Mutating a nanobody against an AraC/XylS-type helix-turn-helix domain

An aspartate beside a patch of leucines marks this mostly helical site on an HTH araC/xylS-type domain-containing protein from Marinomonas ushuaiensis. The binder is a nanobody, numbered sequentially along its chain. All structures here, and all changes in binding, are computed rather than measured.

Target: MSLMSNWLDATENKEVDNIKPESRRVYQFRDLMASDEVLTMSLSGISNQLGMSSATLQRNAHEHLNMSVTQFLRIRRLELAKKALYQDGVSIIDAALLAGYNHSSNFTTAFKRQFGVSPTEAYRLSM

Starting nanobody: QVQLQESGGGLVQPGGSLRLSCAASGRTSSFPVMGWFRQAPGKGREFVASIFRSSGRTDYTDSVKGRFTISRDNAKNTMYLQMNNLKPEDTATYYCARAYLPLPDSSRTGLIHWGQGTQVTVSS

Co-folded model of the target and the binder:
């Protein structure tokens, strides 16, 4: 997952020599979007925490993530579900719930689209 | 894979204080949320407090707000619950927990890893 990896690499660079309000706000955006807590937040909650309008938030998402906030968070939750399958042997039903899916078939489709393998195959590879 | 060890429970008088600790070993990076639940006799296990490991953001059930404080020491892989102004209704077995998402949803049992529990008894 090269897009997500590139974003994570960029956010791990914590040295900021020039502190402008706009640069500081972009740094705060990147930091929040990489955090675990963002996975539980509404779009309005994210806007409020960053001090951004909805329009500004979506502009930052397209500029810095190349996708909407909603799609980014969907990918983040799928990554968490994959981690749970690989590292902790969480059931596929539980992984689907973690990723925000009520039905395993929808989760399986989204997971395979995102990672190229089914949840069953991912679980087996962790063994 | 994750082992959780609680300590700090005991008997205390109303108005007293206790500090619970929960040390974790094993693969803790899979569980970004940590917290405490409690179970009184004849009742189900109920949420008390939670903390996100990375950000430190906290949440509390209403009955303990202002009296209990959850904290963590990531270097020691340890979580704490400072309990002040204890009341008889706080009497329960307290369980530490690690989870993938915020802990009020205890129905997702496969997503929560539990400790063995420590008894807190508040009586005169």
């Amino acid at each position: 997952m090269s897009l997500m990896s590139n974003w994570l690499d960029a956010t791990e660079n914590k040295e900021v020599d020039n502190i402008k309000p706009e640069s500081r706000r972009v740094y705060q955006f990147r930091d929040l979007m990489a955090s675990d807590e963002v996975l539980t937040m509404s779009l309005s909650g994210i806007s409020n925490q960053l001090g951004m309008s909805s329009a500004t938030l979506q502009r930052n998402a397209h500029e810095h993530l190349n996708m909407s906030v909603t799609q980014f968070l969907r990918i983040r939750r799928l990554e968490l579900a994959k981690k749970a399958l690989y590292q902790d042997g969480v059931s596929i039903i539980d992984a689907a719930l973690l990723a925000g899916y009520n039905h395993s078939s929808n989760f399986t489709t989204a997971f395979k689209r995102q990672f190229g393998v089914s949840p069953t195959e991912a679980y087996r590879l962790s063994m | 894979q994750v082992q959780l060890q609680e300590s700090g429970g005991g008997l205390v008088q109303p108005g007293g204080s206790l500090r619970l600790s929960c040390a974790a070993s094993g693969r803790t990076s899979s569980f970004p949320v940590m917290g405490w639940f409690r179970q009184a006799p004849g009742k189900g296990r109920e949420f008390v407090a939670s903390i996100f490991r990375s950000s430190g953001r906290t949440d509390y059930t209403d009955s303990v707000k202002g009296r209990f404080t959850i904290s963590r020491d990531n270097a020691k892989n340890t979580m704490y619950l400072q309990m002040n102004n204890l009341k008889p209704e706080d009497t329960a077995t307290y369980y530490c927990a690690r989870a993938y998402l915020p802990l009020p949803d205890s129905s997702r049992t496969g997503l929560i890893h539990w400790g063995q529990g420590t008894q807190v008894t508040v009586s005169s």

That aspartate, the target's Asp88, starts out hydrogen-bonded to the binder's Ser30 and Tyr100. Each mutant is built on the best design so far, the incumbent, and compared with it. Mutations are always in the binder.

1. Histidine goes in place of Ser30 in CDR1, and in CDR3 valine in place of Arg108 and tyrosine in place of Gly110. On the target, Ser30 hydrogen-bonds to Gln87 and Asp88, Arg108 rests on Leu97, and Gly110 grazes Val90 and Asp94. The combination is expected to hurt. No reliable complex emerges, so the cause stays open.

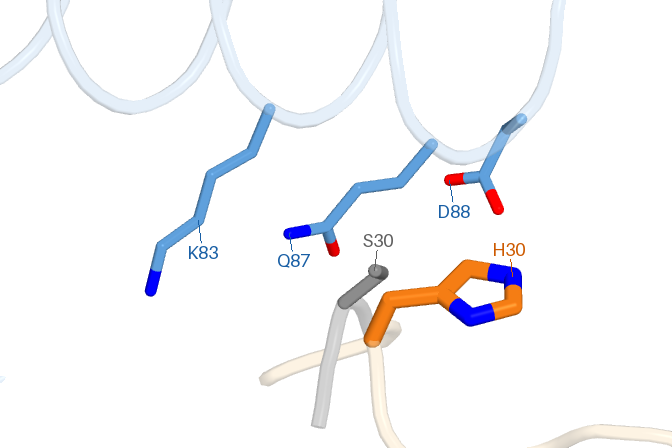
Histidine in place of Ser30 near the target's Lys83, Gln87 and Asp88, with the old side chain gray, the new one orange and target residues blue. Here and below, any dashes link polar atoms that lie close in one sampled model; only those that persist from model to model count as bonds in the text.

2. This mutant has histidine in place of Arg27 and arginine in place of Pro32 in CDR1, plus lysine in place of Leu111 in CDR3. The old residues touch the target's Gln87, Asp36, and Asp94 with Leu98, respectively. Binding is expected to suffer. The pose is uncertain, but new charges near the target's leucines may be costly.

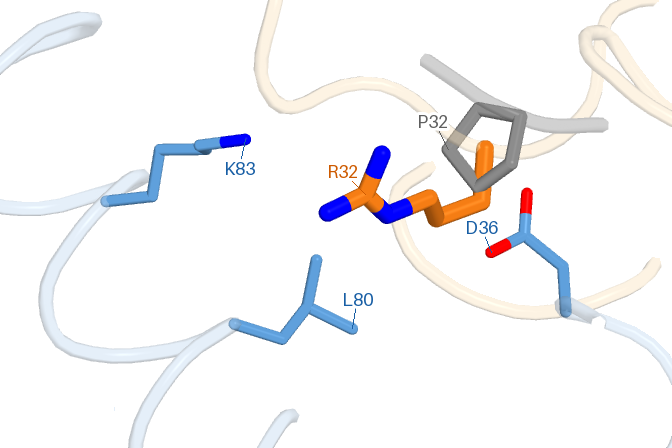
Arginine in place of Pro32, with the target's Asp36, Leu80 and Lys83.

3. Tyrosine goes in place of Phe31, which brushes the target's Asp88, and isoleucine in place of Phe52, a CDR2 residue lying against the target's Asp36 and Glu37. The pair is expected to hurt. The docking is too doubtful to show why, though isoleucine lacks the ring's flat packing face.

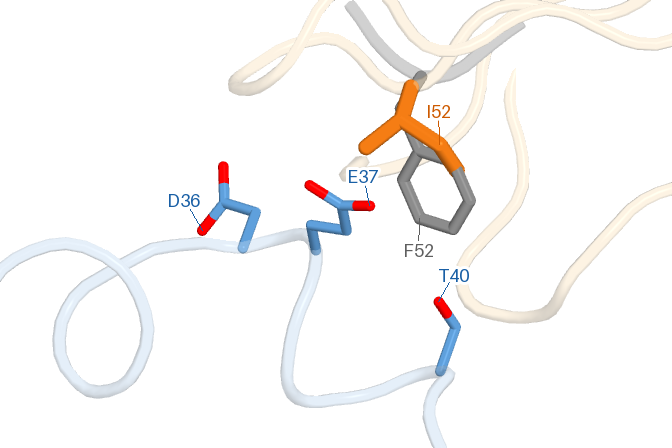
Isoleucine in place of Phe52, with the target's Asp36, Glu37 and Thr40.

4. Next come serine in place of Phe31, tyrosine in place of Phe52 and isoleucine in place of Arg108, changing the residues beside the target's Asp88, Asp36 with Glu37, and Leu97. These mutations are expected to weaken binding. There is no dependable pose to explain it.

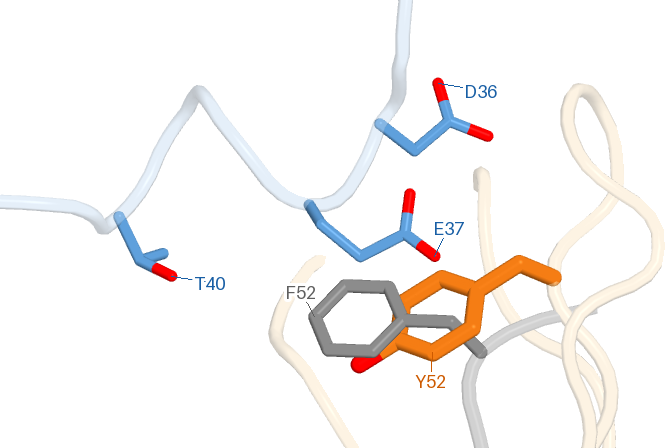
Tyrosine in place of Phe52, with the target's Asp36, Glu37 and Thr40.

5. Phenylalanine goes in place of Ser29, which skims the target's Lys83 and Gln87, and threonine in place of Ser30, the partner of its Gln87 and Asp88. Although threonine keeps a hydroxyl, the pair is expected to hurt. The complex is unresolved, and the starting design remains the incumbent.

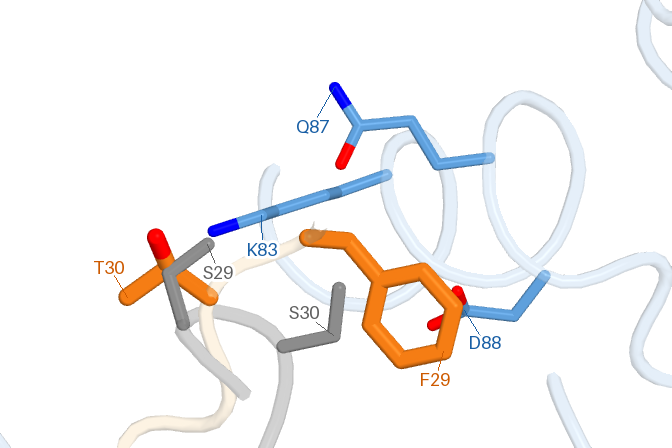
Phenylalanine in place of Ser29 and threonine in place of Ser30, with the target's Lys83, Gln87 and Asp88.

6. Here leucine stands in place of Pro32, tyrosine in place of Arg57 in CDR2, and threonine in place of Arg108. On the target, Pro32 touches Asp36, Arg57 forms a salt bridge with Glu37, and Arg108 meets Leu97. The set is expected to help, and all three carry forward. Leu32 now reaches the target's Leu80 as well as Asp36, Tyr57 lies against its Glu37, and Thr108 only grazes its Leu97. Added hydrophobic contact may outweigh the lost salt bridge, but no mutation is tested alone.

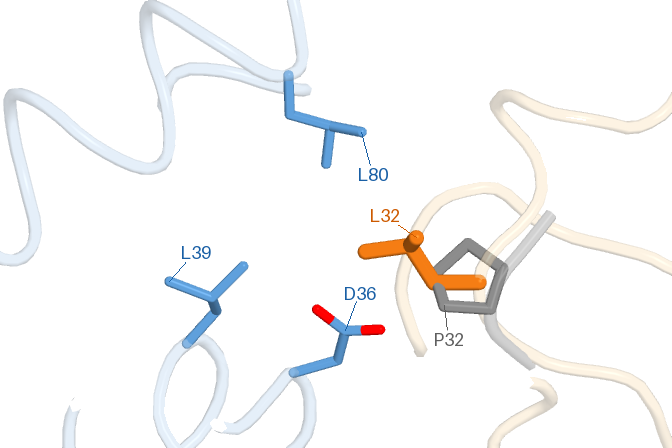
Leucine in place of Pro32, with the target's Asp36, Leu39 and Leu80.

7. Arginine returns in place of Tyr57, beside the target's Glu37, and leucine goes in place of Tyr100. This CDR3 tyrosine touches the target's Ala84, Asp88, Val90 and Leu98 and hydrogen-bonds to Asp88. The pair is expected to hurt badly. No trustworthy pose results; leucine's inability to make that hydrogen bond is one plausible cause.

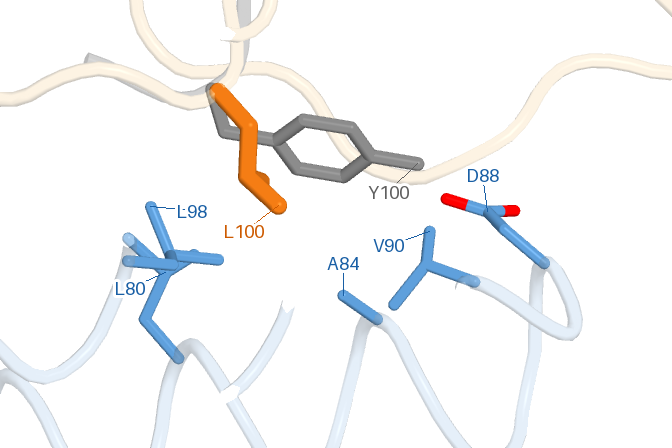
Leucine in place of Tyr100, overlaid on the incumbent's pose, with the target's Leu80, Ala84, Asp88, Val90 and Leu98.

8. Serine goes in place of Leu32, which spans the target's Asp36 and Leu80, and glycine in place of Tyr100, the partner of its Asp88. A large loss of binding is expected. The docking is uncertain, but shrinking both residues probably leaves hydrophobic target surface uncovered.

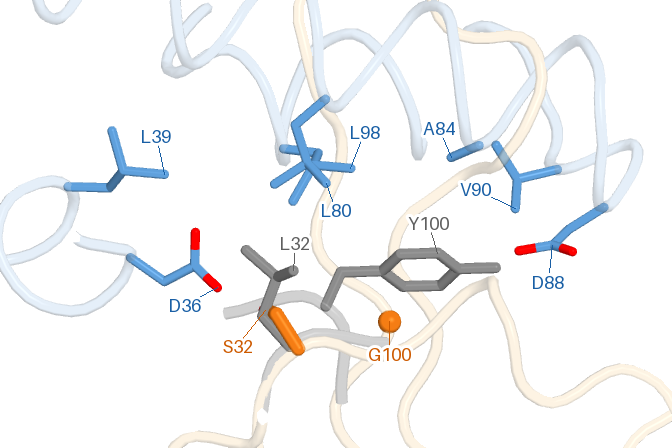
Serine in place of Leu32 and glycine in place of Tyr100, overlaid on the incumbent's pose, with target residues including Leu80, Asp88 and Leu98.

9. This mutant has tyrosine in place of Phe31, now without a stable target contact, and phenylalanine in place of Pro102 in CDR3, which touches the target's Thr40. It is expected to help greatly and becomes the incumbent. Neither new ring touches the target consistently, and the binder's Leu111 loses the target's Leu98. The contacts do not explain the gain; altered loop shape is one possibility.

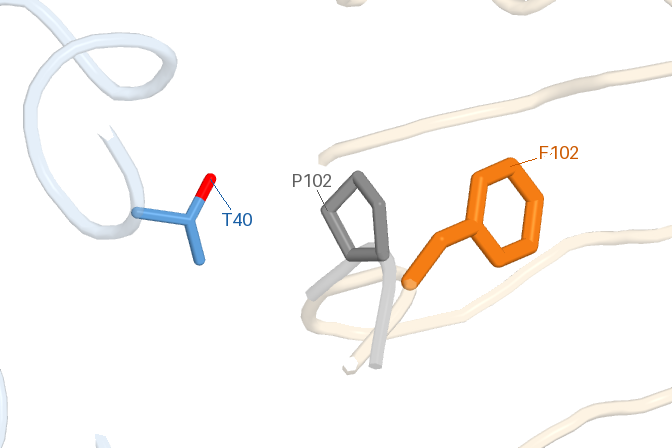
Phenylalanine in place of Pro102, with the target's Thr40.

10. Tyrosine goes in place of Ser30, now hydrogen-bonded only to the target's Gln87, and glycine in place of Ala99, a CDR3 residue with no lasting target contact. Together they are expected to help, and both are kept. Tyr30 lies against the target's Lys83, whose long side chain suits a ring. The binder's Gly110 gains a backbone hydrogen bond to the target's Asp94, and Leu111 regains its contact with Leu98. Gly99 stays clear of the target but may let CDR3 settle closer.

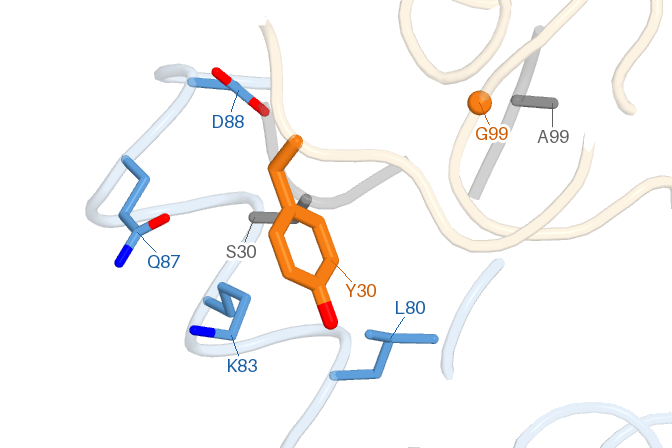
Tyrosine in place of Ser30 and glycine in place of Ala99, with the target's Leu80, Lys83, Gln87 and Asp88.

11. Three original residues return: serine in place of Tyr30, arginine in place of Tyr57 and proline in place of Phe102. The tyrosines touch the target's Lys83 and Glu37, while Phe102 has no regular partner. The reversal is expected to hurt substantially. It restores hydrogen bonds to the target's Gln87 and Asp88, the salt bridge to Glu37 and contact with Thr40. However, the binder's Phe52, Tyr100 and Leu101 lose packing against the target's Asp36, Asp88 and Leu39, respectively. Close fit seems to matter more than these polar bonds.

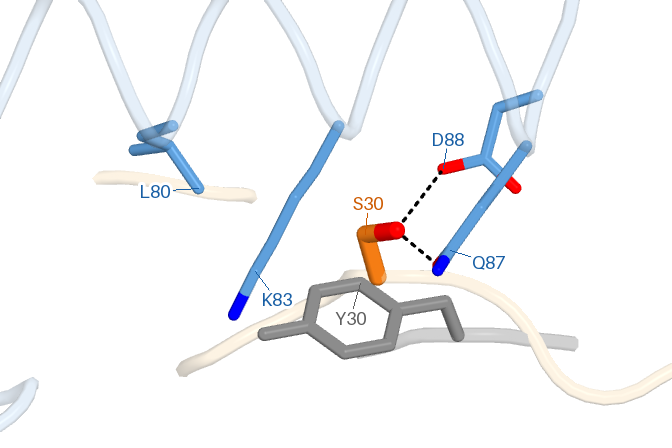
Serine in place of Tyr30, with the target's Leu80, Lys83, Gln87 and Asp88.

12. In CDR3, tyrosine goes in place of Leu101 and phenylalanine in place of Leu111. The first leucine nestles among the target's Leu39, Thr40, Leu80 and Leu98, the second against its Val90, Asp94 and Leu98. Expected binding falls sharply. No convincing complex forms, perhaps because rings overfill spaces that suit leucine.

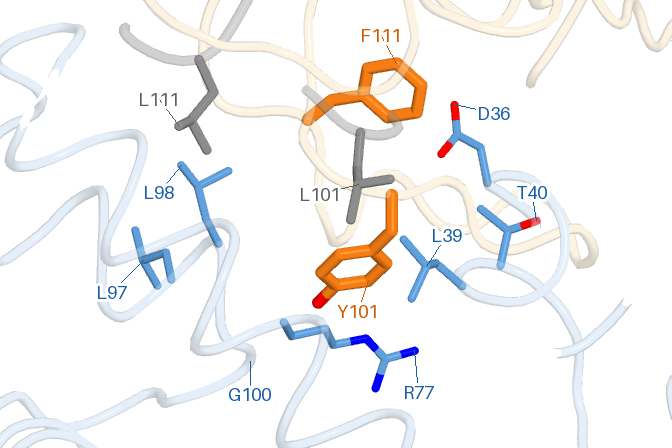
Tyrosine in place of Leu101 and phenylalanine in place of Leu111, with target residues including Leu39, Thr40, Leu97 and Leu98.

13. This mutant has asparagine in place of Leu32, isoleucine in place of Leu101 and glutamine in place of Thr109. Both leucines reach the target's Leu80, among other residues, and Thr109 touches its Asp94. The trio is expected to hurt considerably. Asn32 and Ile101 keep their other contacts but lose the target's Leu80, while Gln109 and the Gly110 backbone let go of its Asp94. Either loss could account for the drop.

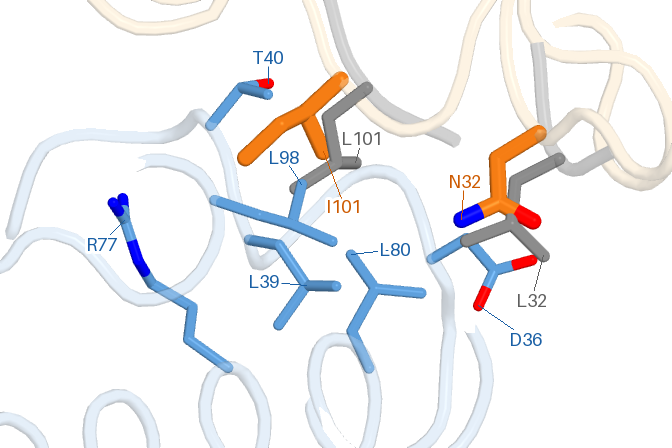
Asparagine in place of Leu32 and isoleucine in place of Leu101, with target residues including Asp36, Leu39, Leu80 and Leu98.

14. In CDR2, tyrosine goes in place of Phe52, which lies against the target's Asp36 and Glu37, and leucine in place of Ser55, which hydrogen-bonds to that glutamate. The pair is expected to hurt. Tyr52 keeps both contacts, and Leu55 touches the target's Leu32, Ser35 and Glu37. The binder's Ser54 gains contacts too, and the backbone at 55 and 56 bonds to the target's Glu37. These additions do not explain the decline, though the serine hydroxyl may be missed.

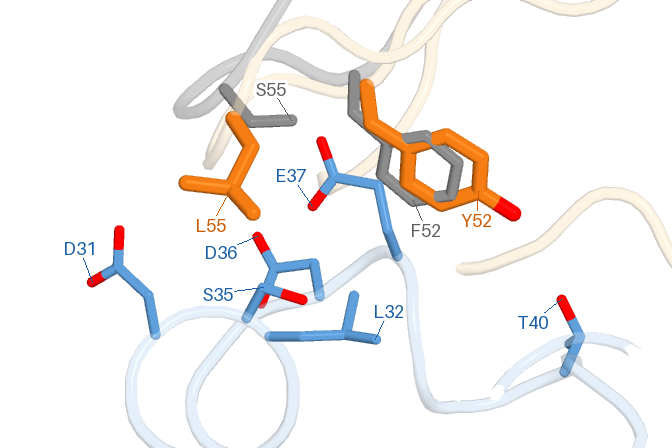
Tyrosine in place of Phe52 and leucine in place of Ser55, with target residues including Leu32, Ser35, Asp36 and Glu37.

15. Phenylalanine goes in place of Leu32 and histidine in place of Tyr100. Both old residues touch the target's Leu80, and Tyr100 still hydrogen-bonds to its Asp88. The mutations are expected to hurt severely. With no credible pose, one can only infer that phenylalanine may be too bulky or histidine too short.

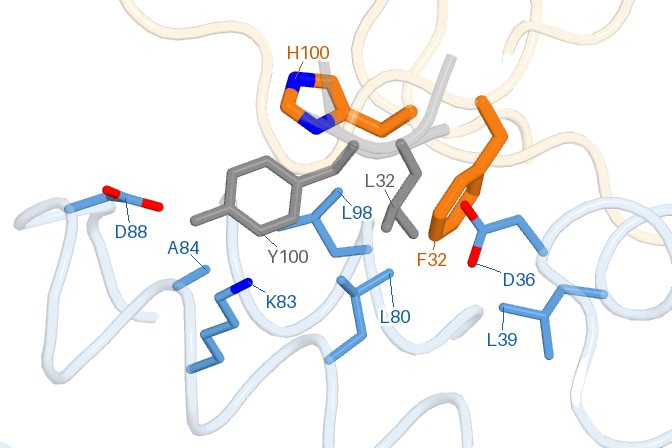
Phenylalanine in place of Leu32 and histidine in place of Tyr100, with target residues including Asp36, Leu80 and Asp88.

The best design is mutant 10, carrying Tyr30, Tyr31, Leu32, Tyr57, Gly99, Phe102 and Thr108. Its interface is modelled with confidence, and it is predicted to bind far better than the start.

Final nanobody: QVQLQESGGGLVQPGGSLRLSCAASGRTSYYLVMGWFRQAPGKGREFVASIFRSSGYTDYTDSVKGRFTISRDNAKNTMYLQMNNLKPEDTATYYCARGYLFLPDSSTTGLIHWGQGTQVTVSS

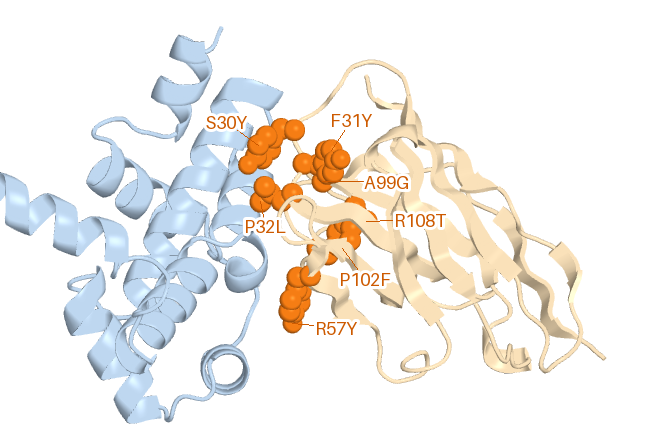
The final complex, with the target pale blue, the binder pale orange and side chains that differ from the start as orange spheres.

Since mutations came in groups, each preference is an inference. The predictions favor binder leucines at 32, 101 and 111, covering the target's Leu39, Leu80, Val90 and Leu98, and a tyrosine at 100 that shares this patch while bonding to the target's Asp88. Around that core they favor Tyr30 against the target's Lys83; Phe52, Ser55 and Tyr57 around its Glu37; and Thr109 and Gly110 at its Asp94. Tyr31, Gly99 and Phe102 belong to favored combinations despite lacking stable target contacts. The predictions argue against replacing Tyr100, swapping the core leucines for polar or aromatic residues, and trading close packing for a salt bridge or extra hydrogen bonds.